The target is the putative ATP-dependent zinc protease domain-containing protein from a Candidatus Woesearchaeota archaeon.

Target sequence: MPSKLNVKKRDVIGIEMPVTIHGLKESKKVKAKIDTGASLSSIDMKLASEVGLSLGNKTKLVKQAHGNTLRPTARVKLTINGETMKTEFTLADRRHLKYKVLIGLNVLKKGGFLIDPLKK

Starting nanobody, numbered sequentially rather than by an antibody scheme: DVQLVESGGGLVQAGGSLRVSCAASGRTSSLPAMGWFRQAPGKEREFVAAIKLSSGSTYYADSVKGRFTISRDSAKNTVYLQMNSLKPEDTAVYYCAASETFTRNLVGVTEEYDYWGQGTQVTVSS

Predicted structure:
């Protein structure tokens, strides 16, 4: 029974946010991109290995503008905006991308965040 | 692993007060949240109160706001629930719970709590 879903009481986050990923080996703080167009959050495979995430035996179909792909998944413990949650992430090769972590709707809904594009 | 042991339950007359305690032991460092749930006979377990251990922020079910206060003694890993102005409908087994996660939106969701105590009976007579 959540105690509130009121605009005045929901935290505001930006289009980028520091996120700490907690793995079995270590925790790492990274800057993540906030992406309301993604139903699931995503993490770089190298980063996942570095923190010690265990791959599940499940995959998820990721729908993209140019086609669908199957990706392995992991349940990830993360801290964002002072809140700690566990949820499913897809794993992808993001080694050459600016953001090693993409925060999608599953995290945004769990945290109940409002997004302000002007907030840096 | 975390073990939770409640104490302080009992019988009290309506309008009275009672304080229940929850002692946490084991791997208690860095737990994000602890809280209280209750279950009356024939009913589902329901949220009562929670505290975010890092900040001390508190959260309450509407039915207990203004009457119940959750607090902590982090030096002893003990969480308290002060229950004032008790009503017969507060009669229940009170369970301490702890979680390795905390999100405000899900603070009252039973499935978000990883560890549970055995419960302590609180009975409020009319």

All structures here, and all verdicts on whether a change helps, harms or preserves binding, are computed rather than measured.

What happens when the starting design, our first reference, receives the replacement G108L in CDR3? The calculation strongly disfavors it. The binder's G108 has no lasting contact with the target, yet the leucine variant cannot be placed reliably. Contacts do not explain this, though the loop may need glycine's small size or backbone freedom.

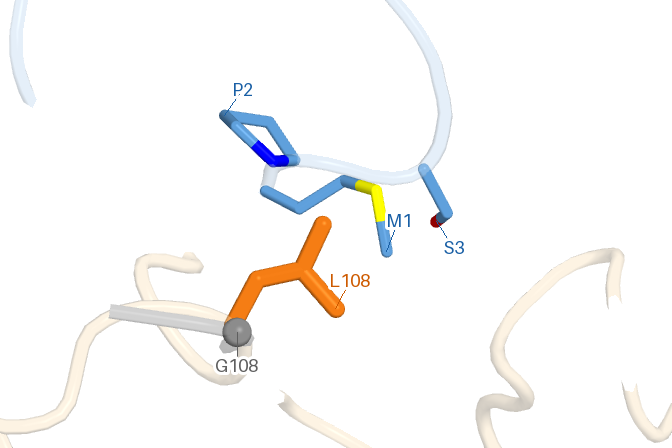
G108L is laid onto the reference pose near target M1, P2 and S3, with the old residue gray, the new one orange and target residues blue. Each close-up shows one of several predicted models, with close polar atoms joined by dashes; a bond that most other predictions lack is treated as absent in the text.

How does F102L, also in CDR3, fare? It too is strongly disfavored. F102 forms a backbone-to-backbone hydrogen bond with T84 in a target strand, while the variant has no dependable binding position. Leucine could make the same bond, so the phenyl ring may help hold the loop in shape.

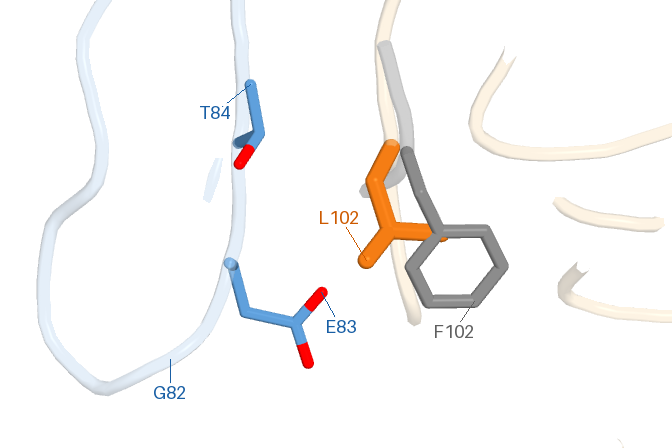
F102L is shown beside target G82, E83 and T84.

What does R104I do in the same loop? The calculation disfavors it by a wide margin. R104 makes a salt bridge with target D11 and hydrogen bonds to the backbone of target K9, while its own backbone bonds to target E83. Isoleucine has neither charge nor side-chain donors, which probably explains why no convincing complex emerges.

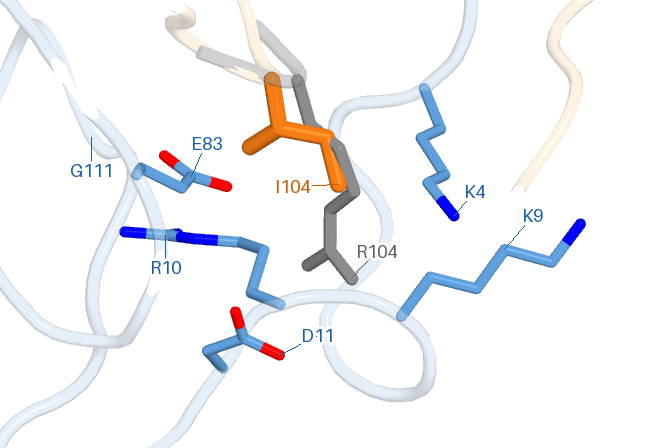
R104I is overlaid on the reference pose near target K9, R10, D11 and E83.

And if position 102 keeps its ring and adds a hydroxyl, as F102Y? This variant is heavily disfavored. Its placement is too uncertain to tell whether the backbone bond to target T84 survives. Together with F102L, this suggests that the position needs phenylalanine's particular shape and nonpolar tip.

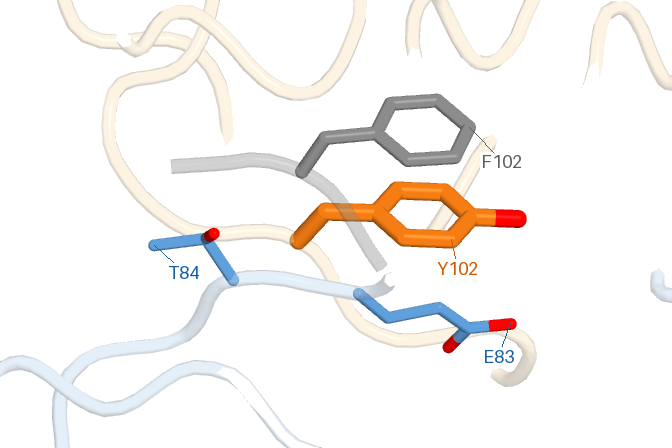
F102Y appears next to target E83 and T84.

What comes of L106Y, further along CDR3? It is favored by the calculation and becomes the reference. Both residues rest against K110 in a target helix, but a flat ring may suit lysine's long, positively tipped side chain better. Binder V107 and V109 also gain contact with target L5 and K4, respectively, although the backbone bond from binder R104 to target E83 is lost.

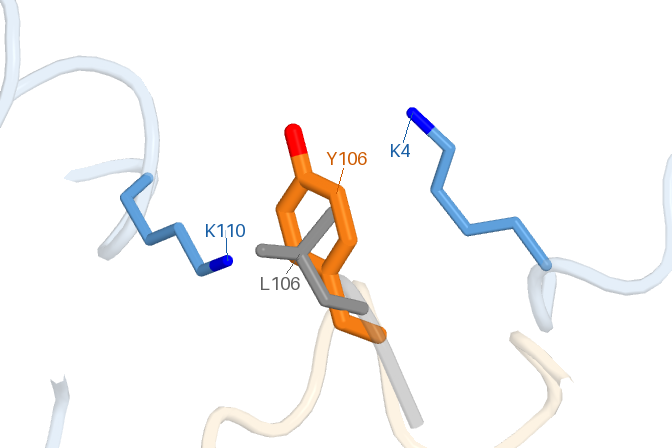
L106Y is shown with target K4 and K110.

How does the design respond to P32L in CDR1? The calculation favors it, so it joins L106Y in the reference. Proline makes no consistent contact, whereas leucine reaches target T84, plausibly covering its methyl group. Meanwhile, binder T103 shifts from target E83 and M85 to K110, and binder K52 loses its hydrogen bond to the backbone of target G82.

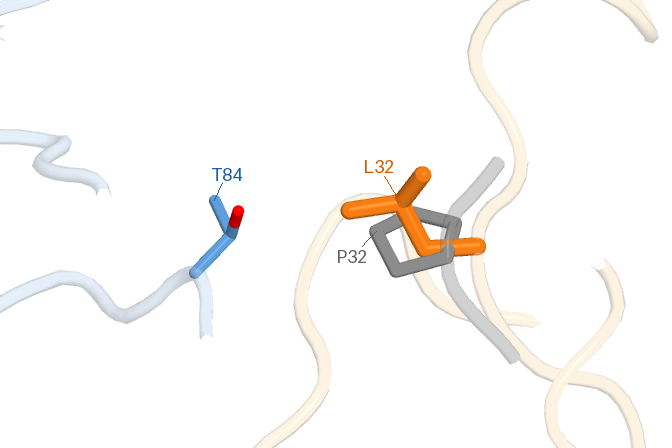
P32L is drawn beside target T84.

What about T103K in CDR3? It is strongly disfavored. In the reference T103 lies against target K110, and with lysine there the nanobody finds no reliable placement. A long, positive side chain may crowd this spot or repel the target's lysine.

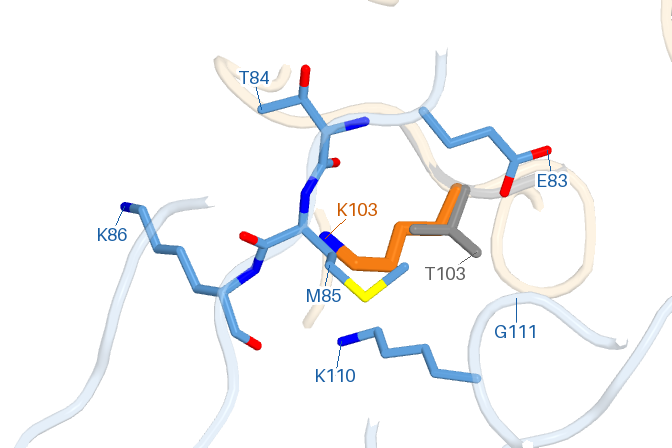
T103K is overlaid on the reference pose among target E83, M85, K86 and K110.

Where does N105L, two residues on, lead? The variant is favored and takes over as the reference. Asparagine only grazes the target, while leucine nestles against target P2, K4 and V7 and pairs its backbone with that of S3. A nonpolar side chain seems to suit this loop near the target's N terminus. Binder K52 regains its bond to target G82, and binder T103 returns from target K110 to E83 and M85.

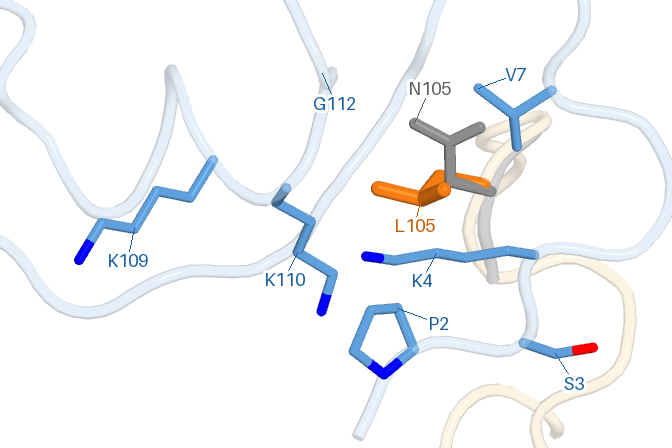
N105L is shown with target residues including P2, S3, K4 and V7.

What is the effect of S30I+K52R+Y59F, spanning CDR1 and CDR2? The calculation favors the set, and all three are carried forward. Position 30 has no steady target contact before or after, R52 keeps lysine's bond to the backbone of target G82, and F59 gains a nonpolar contact with target L5. Binder E100 loses its backbone bond to target K77, and binder Y106 loses contact with target P2. The new packing on L5 may help, but no replacement can be credited individually.

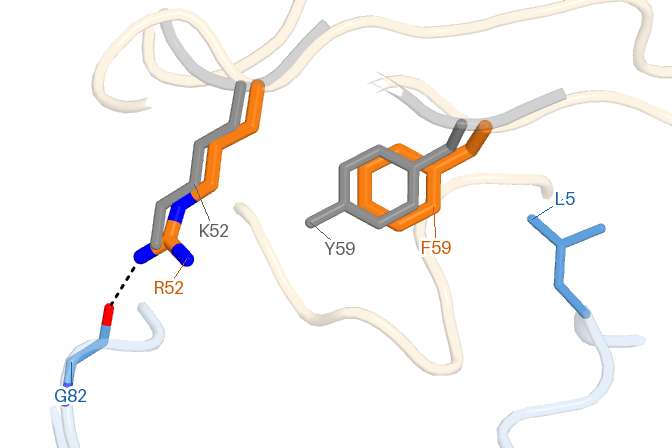
K52R and Y59F are shown with target L5 and G82.

How does a small polar residue do in CDR3, with R104S? It is strongly disfavored. Here R104 touches target V7, bonds to the K9 backbone and forms salt bridges with D11 and E83. Serine bonds only to E83, apparently lacking the reach and charge to link these regions. Binder F47 and F59 also lose target L5, and binder L105 loses target V7.

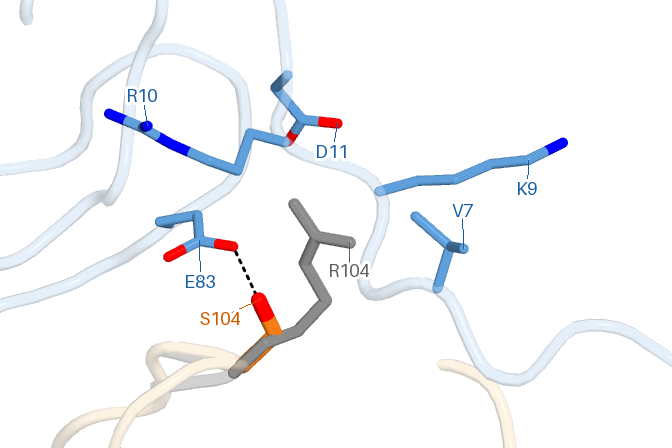
R104S is drawn among target V7, K9, R10, D11 and E83.

What follows from E100H, near the start of CDR3? The calculation sharply disfavors it. Glutamate's salt bridge with target K77 gives way to a backbone hydrogen bond, and other losses include the salt bridge between binder D114 and target K86. Mostly neutral histidine is probably a poor substitute for an acid beside these lysines.

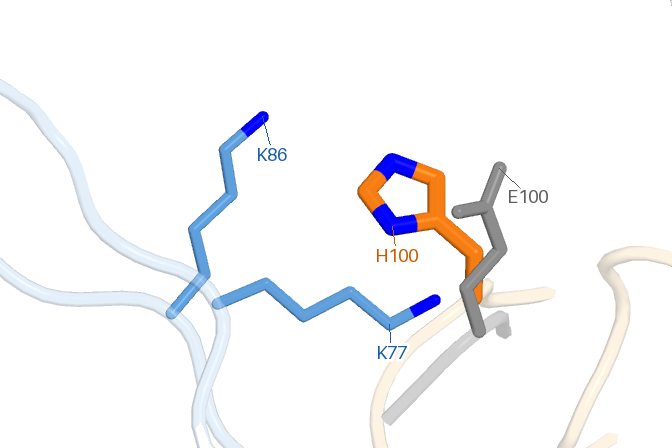
E100H appears with target K77 and K86.

Does a ring in CDR1, through L32F, change matters? The variant is disfavored. Phenylalanine keeps leucine's contact with target T84 and adds K77, but binder R104 loses its backbone bond to target E83 and binder D114 its salt bridge with target K86. The extra bulk may disturb how CDR3 sits.

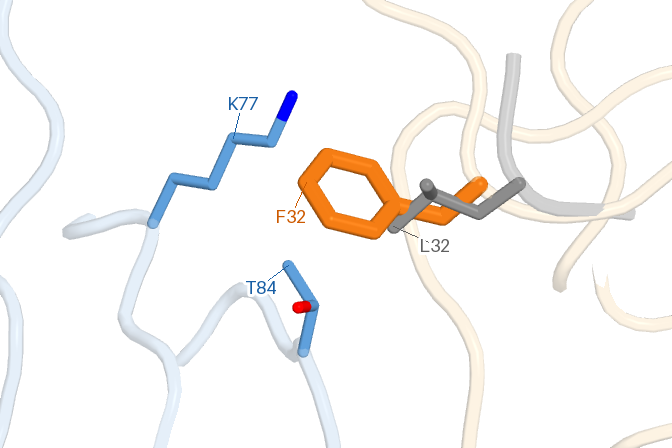
L32F is shown beside target K77 and T84.

What if position 104 carries an amide, as R104N? The calculation disfavors this replacement. Asparagine hydrogen bonds to target E83 but gives up arginine's salt bridges and its contacts with target V7 and K9. As with isoleucine and serine, the missing length and charge are the likely cause.

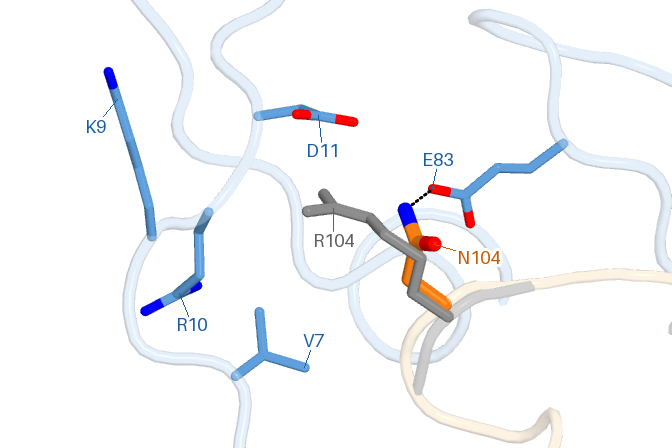
R104N is shown among target V7, K9, R10, D11 and E83.

How does L105F in CDR3 compare? It is neither favored nor disfavored, and the reference keeps leucine. At this stage L105 rests on target V7, while phenylalanine also touches target R10, G111 and G112 and bonds through its backbone to S3. The broader contact brings no clear gain in predicted binding.

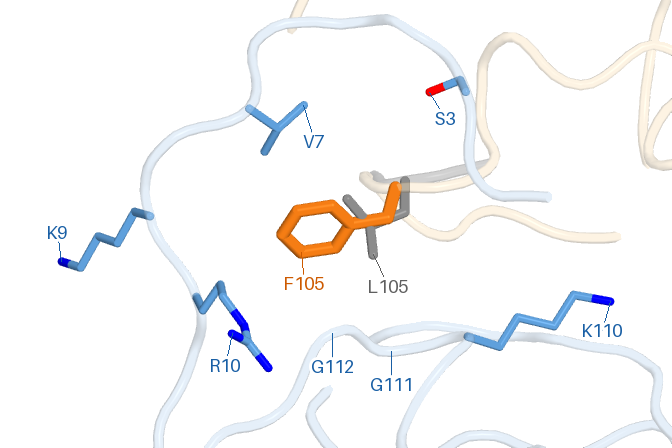
L105F is drawn with target S3, V7, R10, G111 and G112.

What does L32Y+T101F+L105R do across CDR1 and CDR3? The combination is strongly disfavored. In the reference, L32 touches target T84, T101 lies along target T84, M85 and K86, and L105 meets target V7. The variant yields no trustworthy arrangement. Crowding at the strand or charge at a nonpolar contact could be responsible, but the effects cannot be separated.

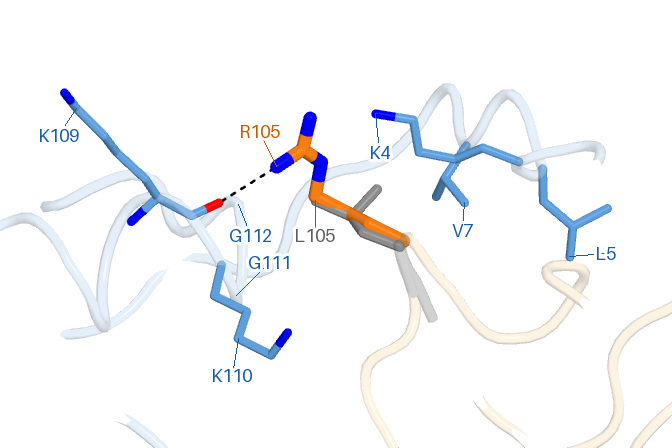
L105R is shown with target residues including K4, L5, V7 and K110.

The best design overall is S30I+P32L+K52R+Y59F+N105L+L106Y, which the calculation strongly favors over the start and models with a confident interface.

Final sequence: DVQLVESGGGLVQAGGSLRVSCAASGRTSILLAMGWFRQAPGKEREFVAAIRLSSGSTFYADSVKGRFTISRDSAKNTVYLQMNSLKPEDTAVYYCAASETFTRLYVGVTEEYDYWGQGTQVTVSS

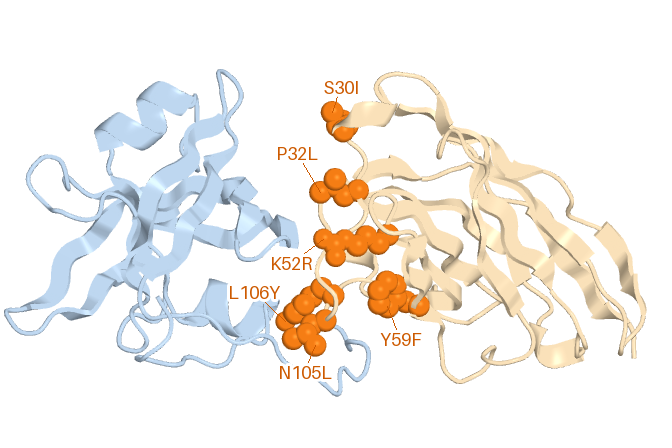
The whole final complex shows the target in pale blue and the binder in pale orange, with side chains that differ from the start as orange spheres.

The predictions favor a binder whose CDR3 follows the target strand from E83 to K86 while reaching the N-terminal loop and the helix at K110. Along the strand, that means keeping phenylalanine at binder position 102, flanked by compact threonines. Charges are complementary: binder E100 pairs with target K77, and the long, positive binder R104 with target D11 and E83. Binder E112 and D114, which are not varied, pair with target K110 and K86.

Around this core, the predictions favor leucine at 32 against target T84, leucine or phenylalanine at 105 against target V7, and tyrosine at 106 against target K110. Nonpolar binder F47, F59 and V107 gather around target L5, and a donor at 52 meets the backbone of target G82. The changes to avoid, by these predictions, are shortening binder R104, removing the acid at 100, swapping F102 even for a close relative, and introducing lysine at 103, leucine at 108 or an aromatic ring at 32.